Client: The target is a CdiI immunity protein domain-containing protein from Micromonospora, with this sequence: MPFETLTYLAQWFHQDYDLLAPTPADLVRDFLATEEPQTVEELRRDLDQLAATDPTEEEVRALWLDHARSSYDPVQHGSSYLEWIRQIREIVAAGS

The starting binder is this nanobody: EVQLVESGGGLVQAGGSLRLSCVASGIKKLSPNMAWYRQPPGNERDWVATILIRVTDYADSVKGRFTVSRDNAKNTLYLQMNSLEPEDTATYYCWDDTREIWGQGTLVTVSS

Predicted structure:
Amino acid sequence: MPFETLTYLAQWFHQDYDLLAPTPADLVRDFLATEEPQTVEELRRDLDQLAATDPTEEEVRALWLDHARSSYDPVQHGSSYLEWIRQIREIVAAGS
Amino acid sequence: EVQLVESGGGLVQAGGSLRLSCVASGIKKLSPNMAWYRQPPGNERDWVATILIRVTDYADSVKGRFTVSRDNAKNTLYLQMNSLEPEDTATYYCWDDTREIWGQGTLVTVSS
Repeated sequence: MPFETLTYLAQWFHQDYDLLAPTPADLVRDFLATEEPQTVEELRRDLDQLAATDPTEEEVRALWLDHARSSYDPVQHGSSYLEWIRQIREIVAAGS
Repeated sequence: EVQLVESGGGLVQAGGSLRLSCVASGIKKLSPNMAWYRQPPGNERDWVATILIRVTDYADSVKGRFTVSRDNAKNTLYLQMNSLEPEDTATYYCWDDTREIWGQGTLVTVSS
């Protein structure tokens, strides 16, 4: 399956994810602090590979919500799917 | 293919302890949201415990006696069962909430 580790990150966003972290960005930071360096590197590669496909909003929505079954919808929180992916990439880069 | 295989069941005296294991194969990472259910003989399957990463929740009937945990390096979910009672007799099942798959079950029999 392509994007396995990005899918795994999205699964952390269970409907009760606020029990883990106060914001979606903080949950991504928690993931980076919790997971092994190899998993974090896999996530970086998935994000780079996704970006290289020049995806549409609908393609990222389908990956994040439909395929991964994430309970966090960035559009309902004033963002976009492309902007959310960019934010995740920025967080991963800062933690390197 | 993804499979969940439970083990550790058996016959135990009331007041005793058992540890159940659920090993996931065919995946690199155990799903963040996993659960244990049980089916007493002749009854429906009842929820026992849930773990989301590190946050746990339990059915009232098992609180303080059962502990769910995970070892991500081994792709294994555990259920530690202490102070077992005859009413805990059941087939215990591992549930992957994300993939919606069940394990085969492991039988626990608690004798008085």

Consultant: Every structure and outcome here comes from computational prediction, with no binding measurements behind it.

Client: Numbering sequentially along each chain, the first trial is P32V/I53V. What happens?

Consultant: The binder's Pro32, in CDR1, rests against the target's Tyr8, Gln11 and Trp12, while Ile53, in CDR2, meets the target's Trp12 and Leu20. The modelled interface deteriorates sharply, so the starting design remains the baseline. The variant has no reliable placement. Valine lacks proline's rigid ring and is shorter than isoleucine, so either edit could loosen the fit around Trp12.

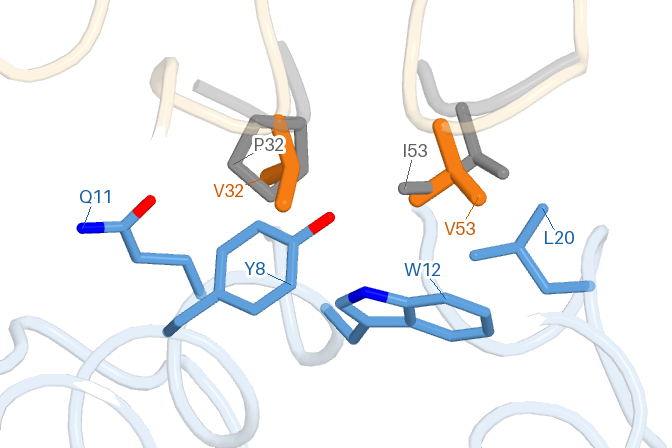
P32V/I53V beside target Tyr8, Gln11, Trp12 and Leu20, with old side chains gray, new ones orange and target residues blue. Here and below, any dashes link polar atoms that lie close in one sampled model; the text counts only contacts that most of the models share.

Client: What about K28Y/V55L?

Consultant: Lys28 in CDR1 only grazes target Glu4, and Val55 in CDR2 lies against target Leu19. Predicted binding is greatly reduced. No dependable pose emerges, so contacts cannot tell us whether the lost charge or the added bulk is responsible.

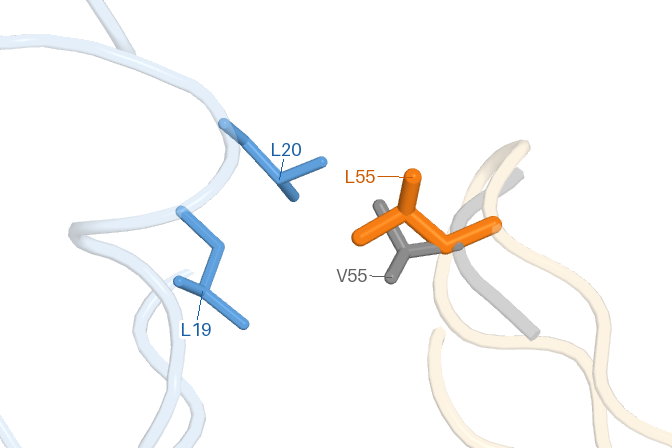
V55L with target Leu19 and Leu20.

Client: And L52F on its own?

Consultant: Leu52, in CDR2, touches the target's His14, Asp16 and Leu20. The modelled interface deteriorates. Phenylalanine keeps His14 and Leu20 but loses Asp16, which suggests that a purely hydrophobic ring gains nothing in this partly polar patch.

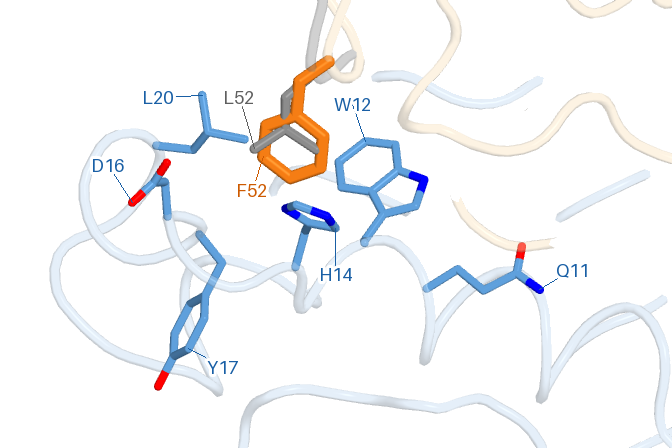
L52F among target Trp12, His14, Asp16, Tyr17 and Leu20.

Client: How does S31G fare?

Consultant: Ser31, in CDR1, has no consistent contact with the target. Predicted binding is reduced by a wide margin, and the binder cannot be placed with confidence. Direct contacts do not explain this. Glycine may make the loop too flexible next to the binder's Pro32.

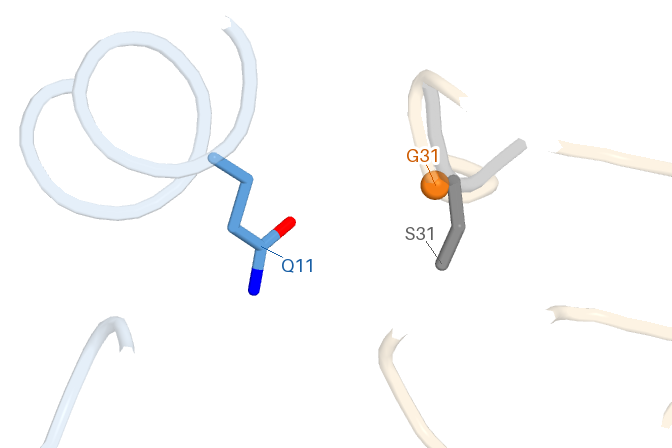
S31G near target Gln11.

Client: What does R54H/T98I do?

Consultant: Arg54, in CDR2, leans on target Leu20 and forms a salt bridge with Asp30. Thr98, in CDR3, touches target Gln11 and makes a backbone hydrogen bond to Arg69. The modelled interface deteriorates severely, leaving no trustworthy pose. Histidine, shorter and mostly neutral, probably cannot sustain the salt bridge, though the isoleucine may also contribute.

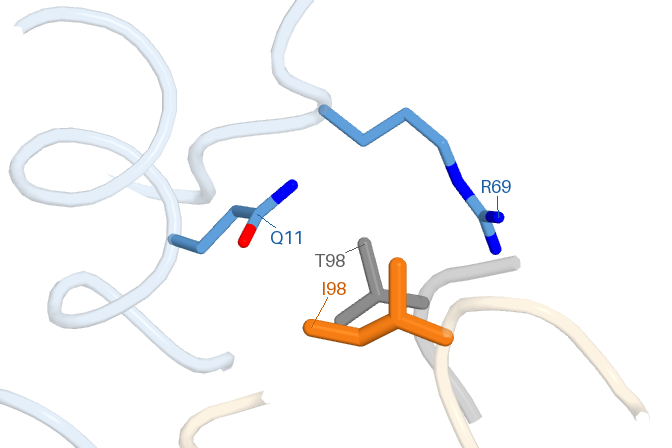
T98I with target Gln11 and Arg69.

Client: What comes of L52Y?

Consultant: This again replaces the leucine lying against target His14, Asp16 and Leu20. Predicted binding is improved, and L52Y joins the baseline. Tyr52 hydrogen-bonds to the backbone of target Trp12 and nestles against Trp12, His14, Tyr17 and Leu20. Since phenylalanine does worse than leucine, the hydroxyl is the likely difference, anchoring the ring where it can pack well.

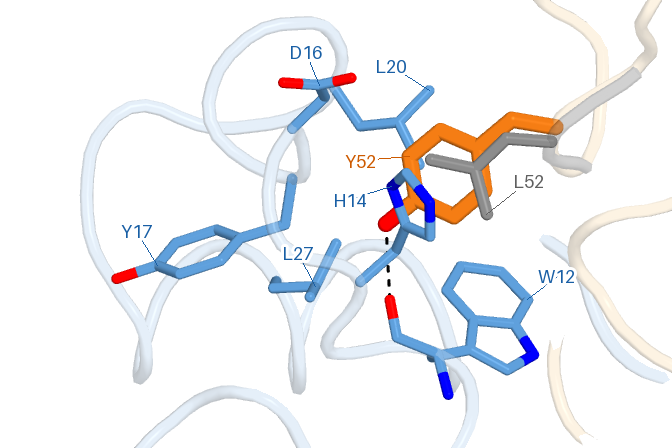
L52Y among target Trp12, His14, Asp16, Tyr17 and Leu20.

Client: On that baseline, what about K29Y/E100Q?

Consultant: Lys29, in CDR1, lies along target Tyr8 and Thr39 and forms a salt bridge with Glu42. Glu100, in CDR3, pairs with target Arg69 in the starting design but now only brushes it. The modelled interface improves greatly, and both edits are carried forward.

Tyr29 hydrogen-bonds to target Thr5 and Glu42 and sits against Thr5, Tyr8 and Thr39, while Gln100 has no lasting contact. The binder's Lys28 takes over the salt bridge to Glu42, and its Val55 regains contact with target Leu19. Tyrosine plausibly adds surface while its neighbour supplies the charge, but this trial does not separate the two edits.

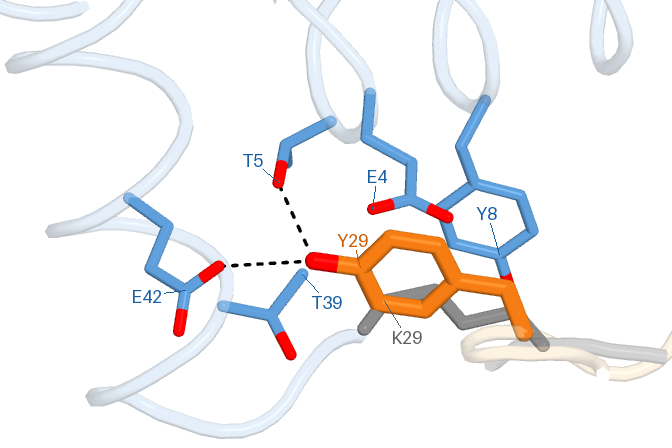
K29Y with target Glu4, Thr5, Tyr8, Thr39 and Glu42.

Client: What is the effect of P32E?

Consultant: Pro32 still sits against target Tyr8, Gln11 and Trp12. Predicted binding is sharply reduced, with no credible pose. A charged, flexible side chain probably suits this largely aromatic surface poorly, and the loop also loses proline's constraint.

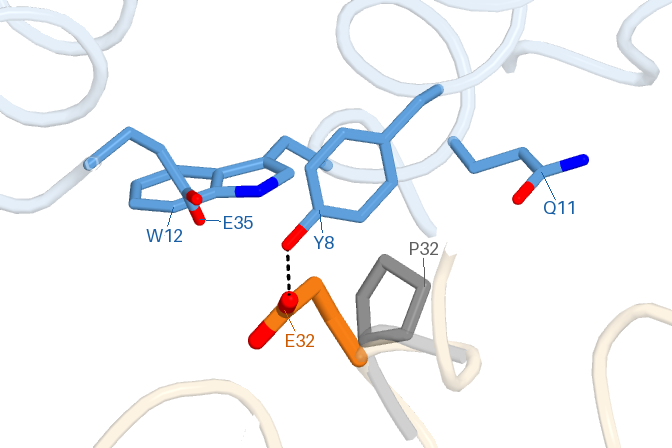
P32E beside target Tyr8, Gln11, Trp12 and Glu35.

Client: And Y29K/N33S?

Consultant: Tyr29 has its hydrogen bonds to target Thr5 and Glu42, and Asn33, also in CDR1, touches target His14. The modelled interface deteriorates, so neither edit is kept. Lys29 recovers its salt bridge to Glu42, but the binder's Lys28 loses its own and the Thr5 contacts vanish. Ser33 still touches His14. The visible losses cluster around position 29, making it the likelier cause.

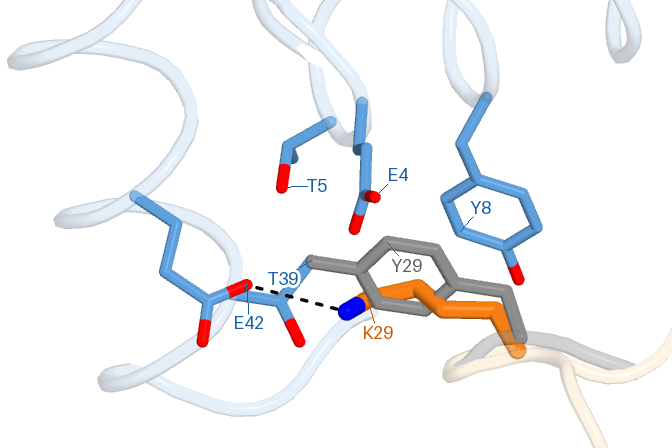
Y29K with target Glu4, Thr5, Tyr8, Thr39 and Glu42.

Client: How about N33S/R99Y?

Consultant: Asn33 rests on target His14, while Arg99, in CDR3, has no regular partner on the target. Predicted binding is improved, and both edits enter the baseline. Ser33 and the binder's Asp97 now each hydrogen-bond to His14. Tyr99 forms a hydrogen bond to target Gln11 and a backbone one to Arg69. The richer polar network probably accounts for the gain, though neither edit can be credited alone.

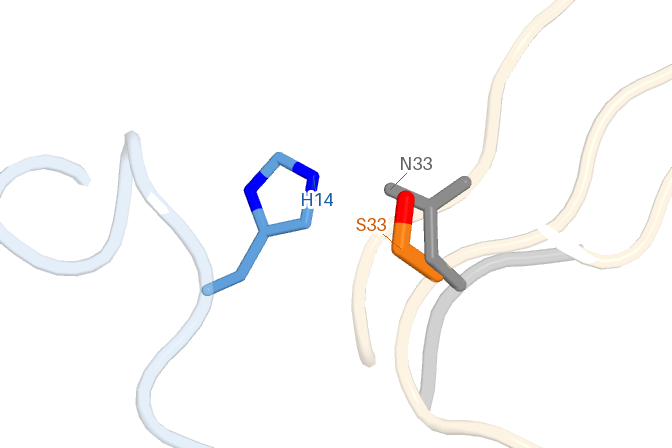
N33S next to target His14.

Client: What happens with S33Q/R54K?

Consultant: Ser33 hydrogen-bonds to target His14, and Arg54 engages target Leu20 and Asp30. The modelled interface deteriorates markedly. Gln33 preserves the His14 contacts, and the binder's Tyr52 even adds a hydrogen bond to that residue's backbone, but Lys54 holds on to nothing. Positive charge alone seems insufficient, perhaps because arginine's reach and broad, flat tip are needed to meet Asp30.

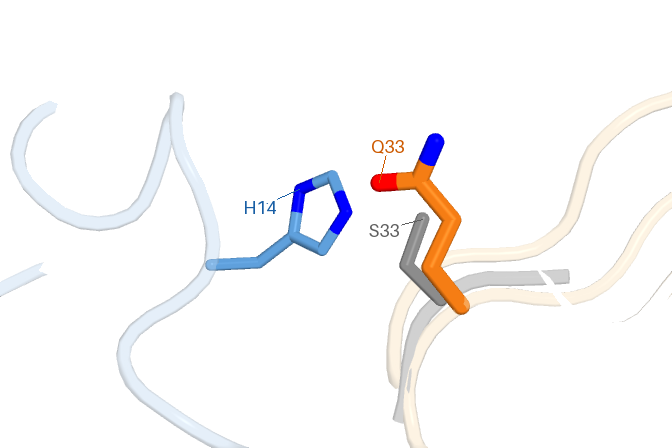
S33Q next to target His14.

Client: What about P32Y?

Consultant: This replaces the proline tucked against target Tyr8, Gln11 and Trp12. Predicted binding is greatly reduced, and the binder's position becomes uncertain. Tyrosine may simply be too large. Taken with the glutamate and the paired valine edit, this suggests a need for proline's compact, rigid shape.

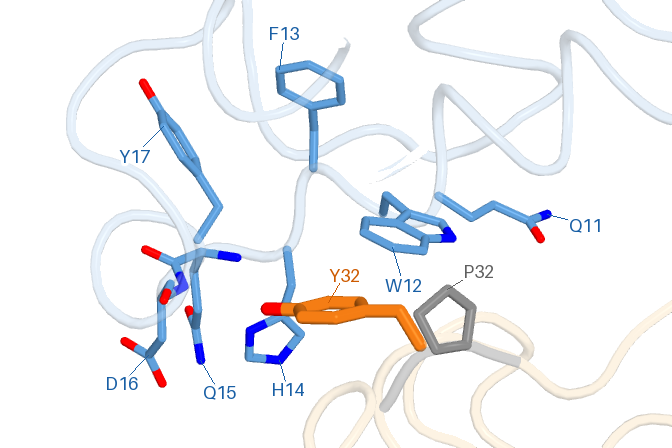
P32Y laid onto the earlier design's pose, with target residues Gln11 through Tyr17.

Client: How does Y29V/S33W turn out?

Consultant: Tyr29 engages target Thr5, Tyr8, Thr39 and Glu42, and Ser33 bonds to target His14. The modelled interface deteriorates badly. The binder adopts a different pose, with Val29 making no stable contact and Trp33 against target Pro2, Leu63 and His67. Losing the tyrosine's hydrogen bonds, crowding His14, or both could explain the move.

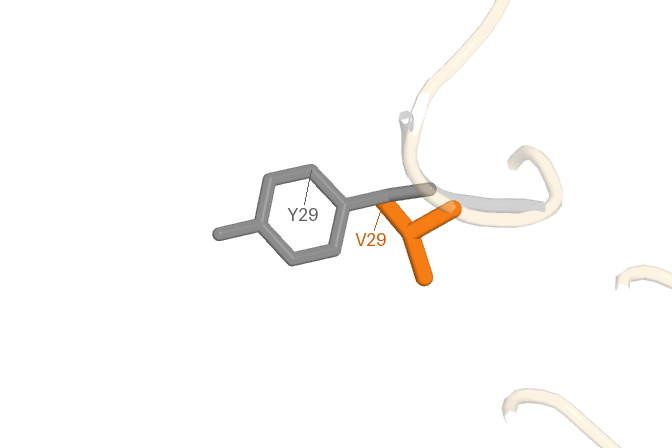
Y29V, with the old binder laid onto the new pose and no target residue near enough to draw.

Client: And K28H/Y52I?

Consultant: Lys28 touches target Glu4 and pairs with Glu42. Tyr52 bonds to the target's Trp12 backbone and lies against His14, Tyr17 and Leu20. Predicted binding is reduced. The pose changes here too: His28 has no persistent contact, and Ile52 meets target Pro2, Phe3, Leu63 and His67. Each edit removes a polar anchor, which may let the binder settle elsewhere.

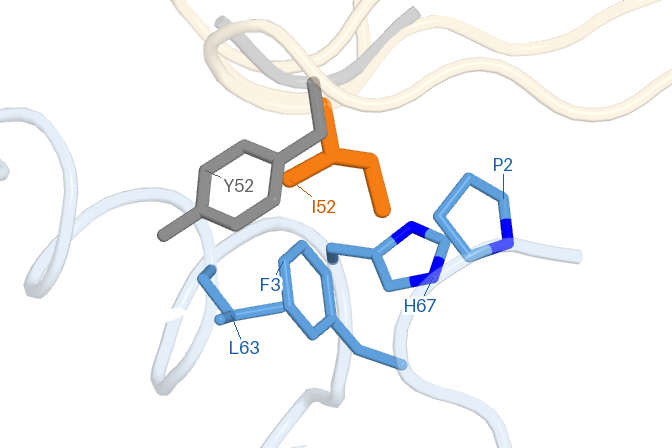
Y52I, with the old binder laid onto the new pose, beside target Pro2, Phe3, Leu63 and His67.

Client: What does Y52H/R54H give?

Consultant: Tyr52 spans the target from Trp12 to Tyr17 and Leu20, and Arg54 reaches target Leu20 and Asp30. The modelled interface deteriorates steeply. His52 keeps the backbone hydrogen bond and touches Trp12 and His14, but misses Tyr17 and Leu20. His54 touches target Thr34, with no salt bridge. The binder's Ile53 also loses Leu20, although its Tyr29 picks up target Glu4. Apparently the hydrogen bond cannot make up for the lost packing and charge pairing.

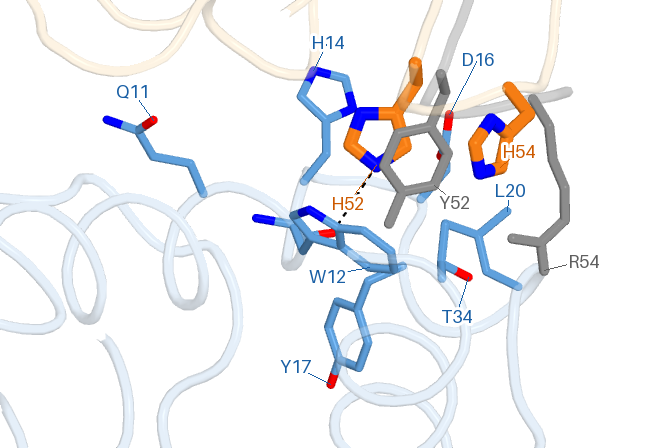
Y52H/R54H with target Trp12, His14, Tyr17, Leu20 and Thr34.

Client: What about Y52L/D97F?

Consultant: Tyr52 hydrogen-bonds to the target's Trp12 backbone, and Asp97, in CDR3, to target His14. Predicted binding is much reduced. Leu52 touches only His14 and Leu20, and Phe97 scarcely meets His14. The binder's Arg54 slips off Leu20 and its Tyr99 loses the bond to target Arg69, while its Tyr29 gains target Glu4. Removing both polar groups around His14 probably unsettles the neighbouring contacts.

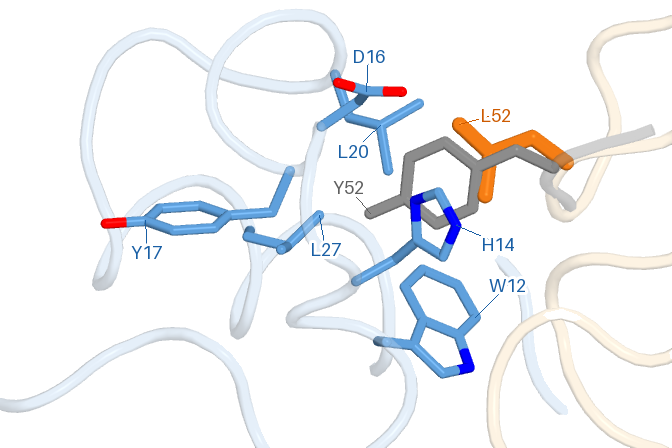
Y52L among target Trp12, His14, Asp16, Tyr17 and Leu20.

Client: And K28N/Y52N?

Consultant: Lys28 meets target Glu4 and Glu42, while Tyr52 fills the patch at target Trp12, His14, Tyr17 and Leu20. The modelled interface deteriorates drastically, so the baseline stands. There is no reliable pose to inspect, but asparagine offers neither lysine's charge nor tyrosine's reach, and either loss could matter.

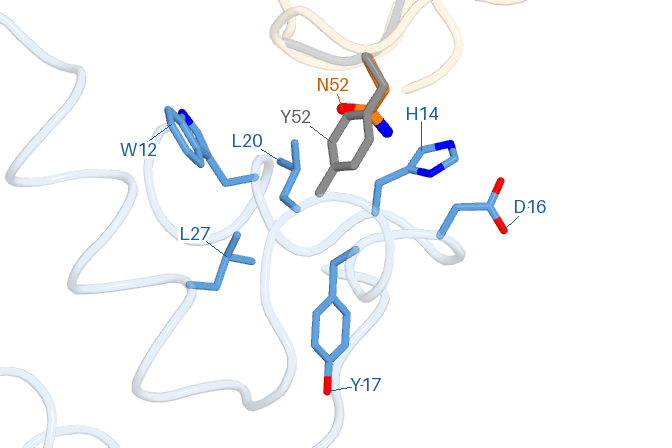
Y52N laid onto the earlier design's pose, with target Trp12, His14, Tyr17 and Leu20.

Client: Which design comes out best overall?

Consultant: The one carrying K29Y/N33S/L52Y/R99Y/E100Q. Its predicted binding is greatly improved over the start, and its interface is modelled with confidence. Its sequence is: EVQLVESGGGLVQAGGSLRLSCVASGIKYLSPSMAWYRQPPGNERDWVATIYIRVTDYADSVKGRFTVSRDNAKNTLYLQMNSLEPEDTATYYCWDDTYQIWGQGTLVTVSS

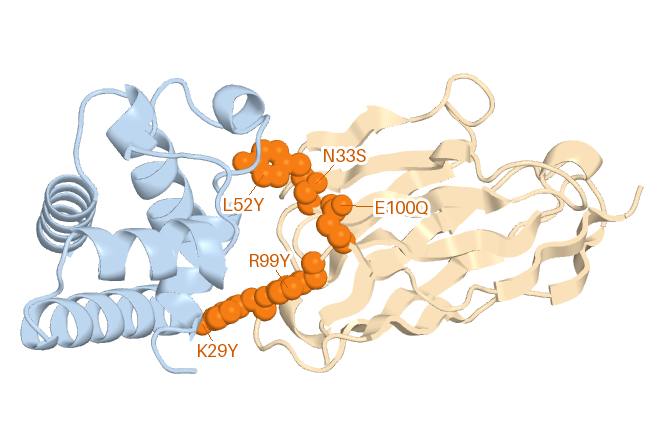
The whole final complex, with the target pale blue, the binder pale orange and side chains that differ from the start as orange spheres.

Client: So what does this target want from a binder?

Consultant: In CDR1, the predictions favor a positive Lys28 facing target Glu4 and Glu42, and Tyr29 combining ring packing with hydrogen bonds to target Thr5 and Glu42. They favor compact Pro32 against target Tyr8 and Trp12, and a small polar residue such as Ser33 at target His14.

In CDR2, the clearest preference is for Tyr52, which offers both a ring and a hydroxyl able to reach the target's Trp12 backbone. Hydrophobic Ile53 and Val55 cover the target's Trp12, Leu19 and Leu20, and Arg54 pairs with its Asp30. In CDR3, the favored design uses Asp97, Thr98 and Tyr99 for hydrogen bonds to the target's His14, Arg69 and Gln11.

The predictions argue against replacing the binder's Pro32, and against glycine at 31 or phenylalanine at 52. Less certainly, because those edits come in pairs, they also discourage lysine or histidine at 54, losing the charge at 28, shrinking the tyrosines at 29 and 52, and placing bulky hydrophobic side chains at 33 or 97.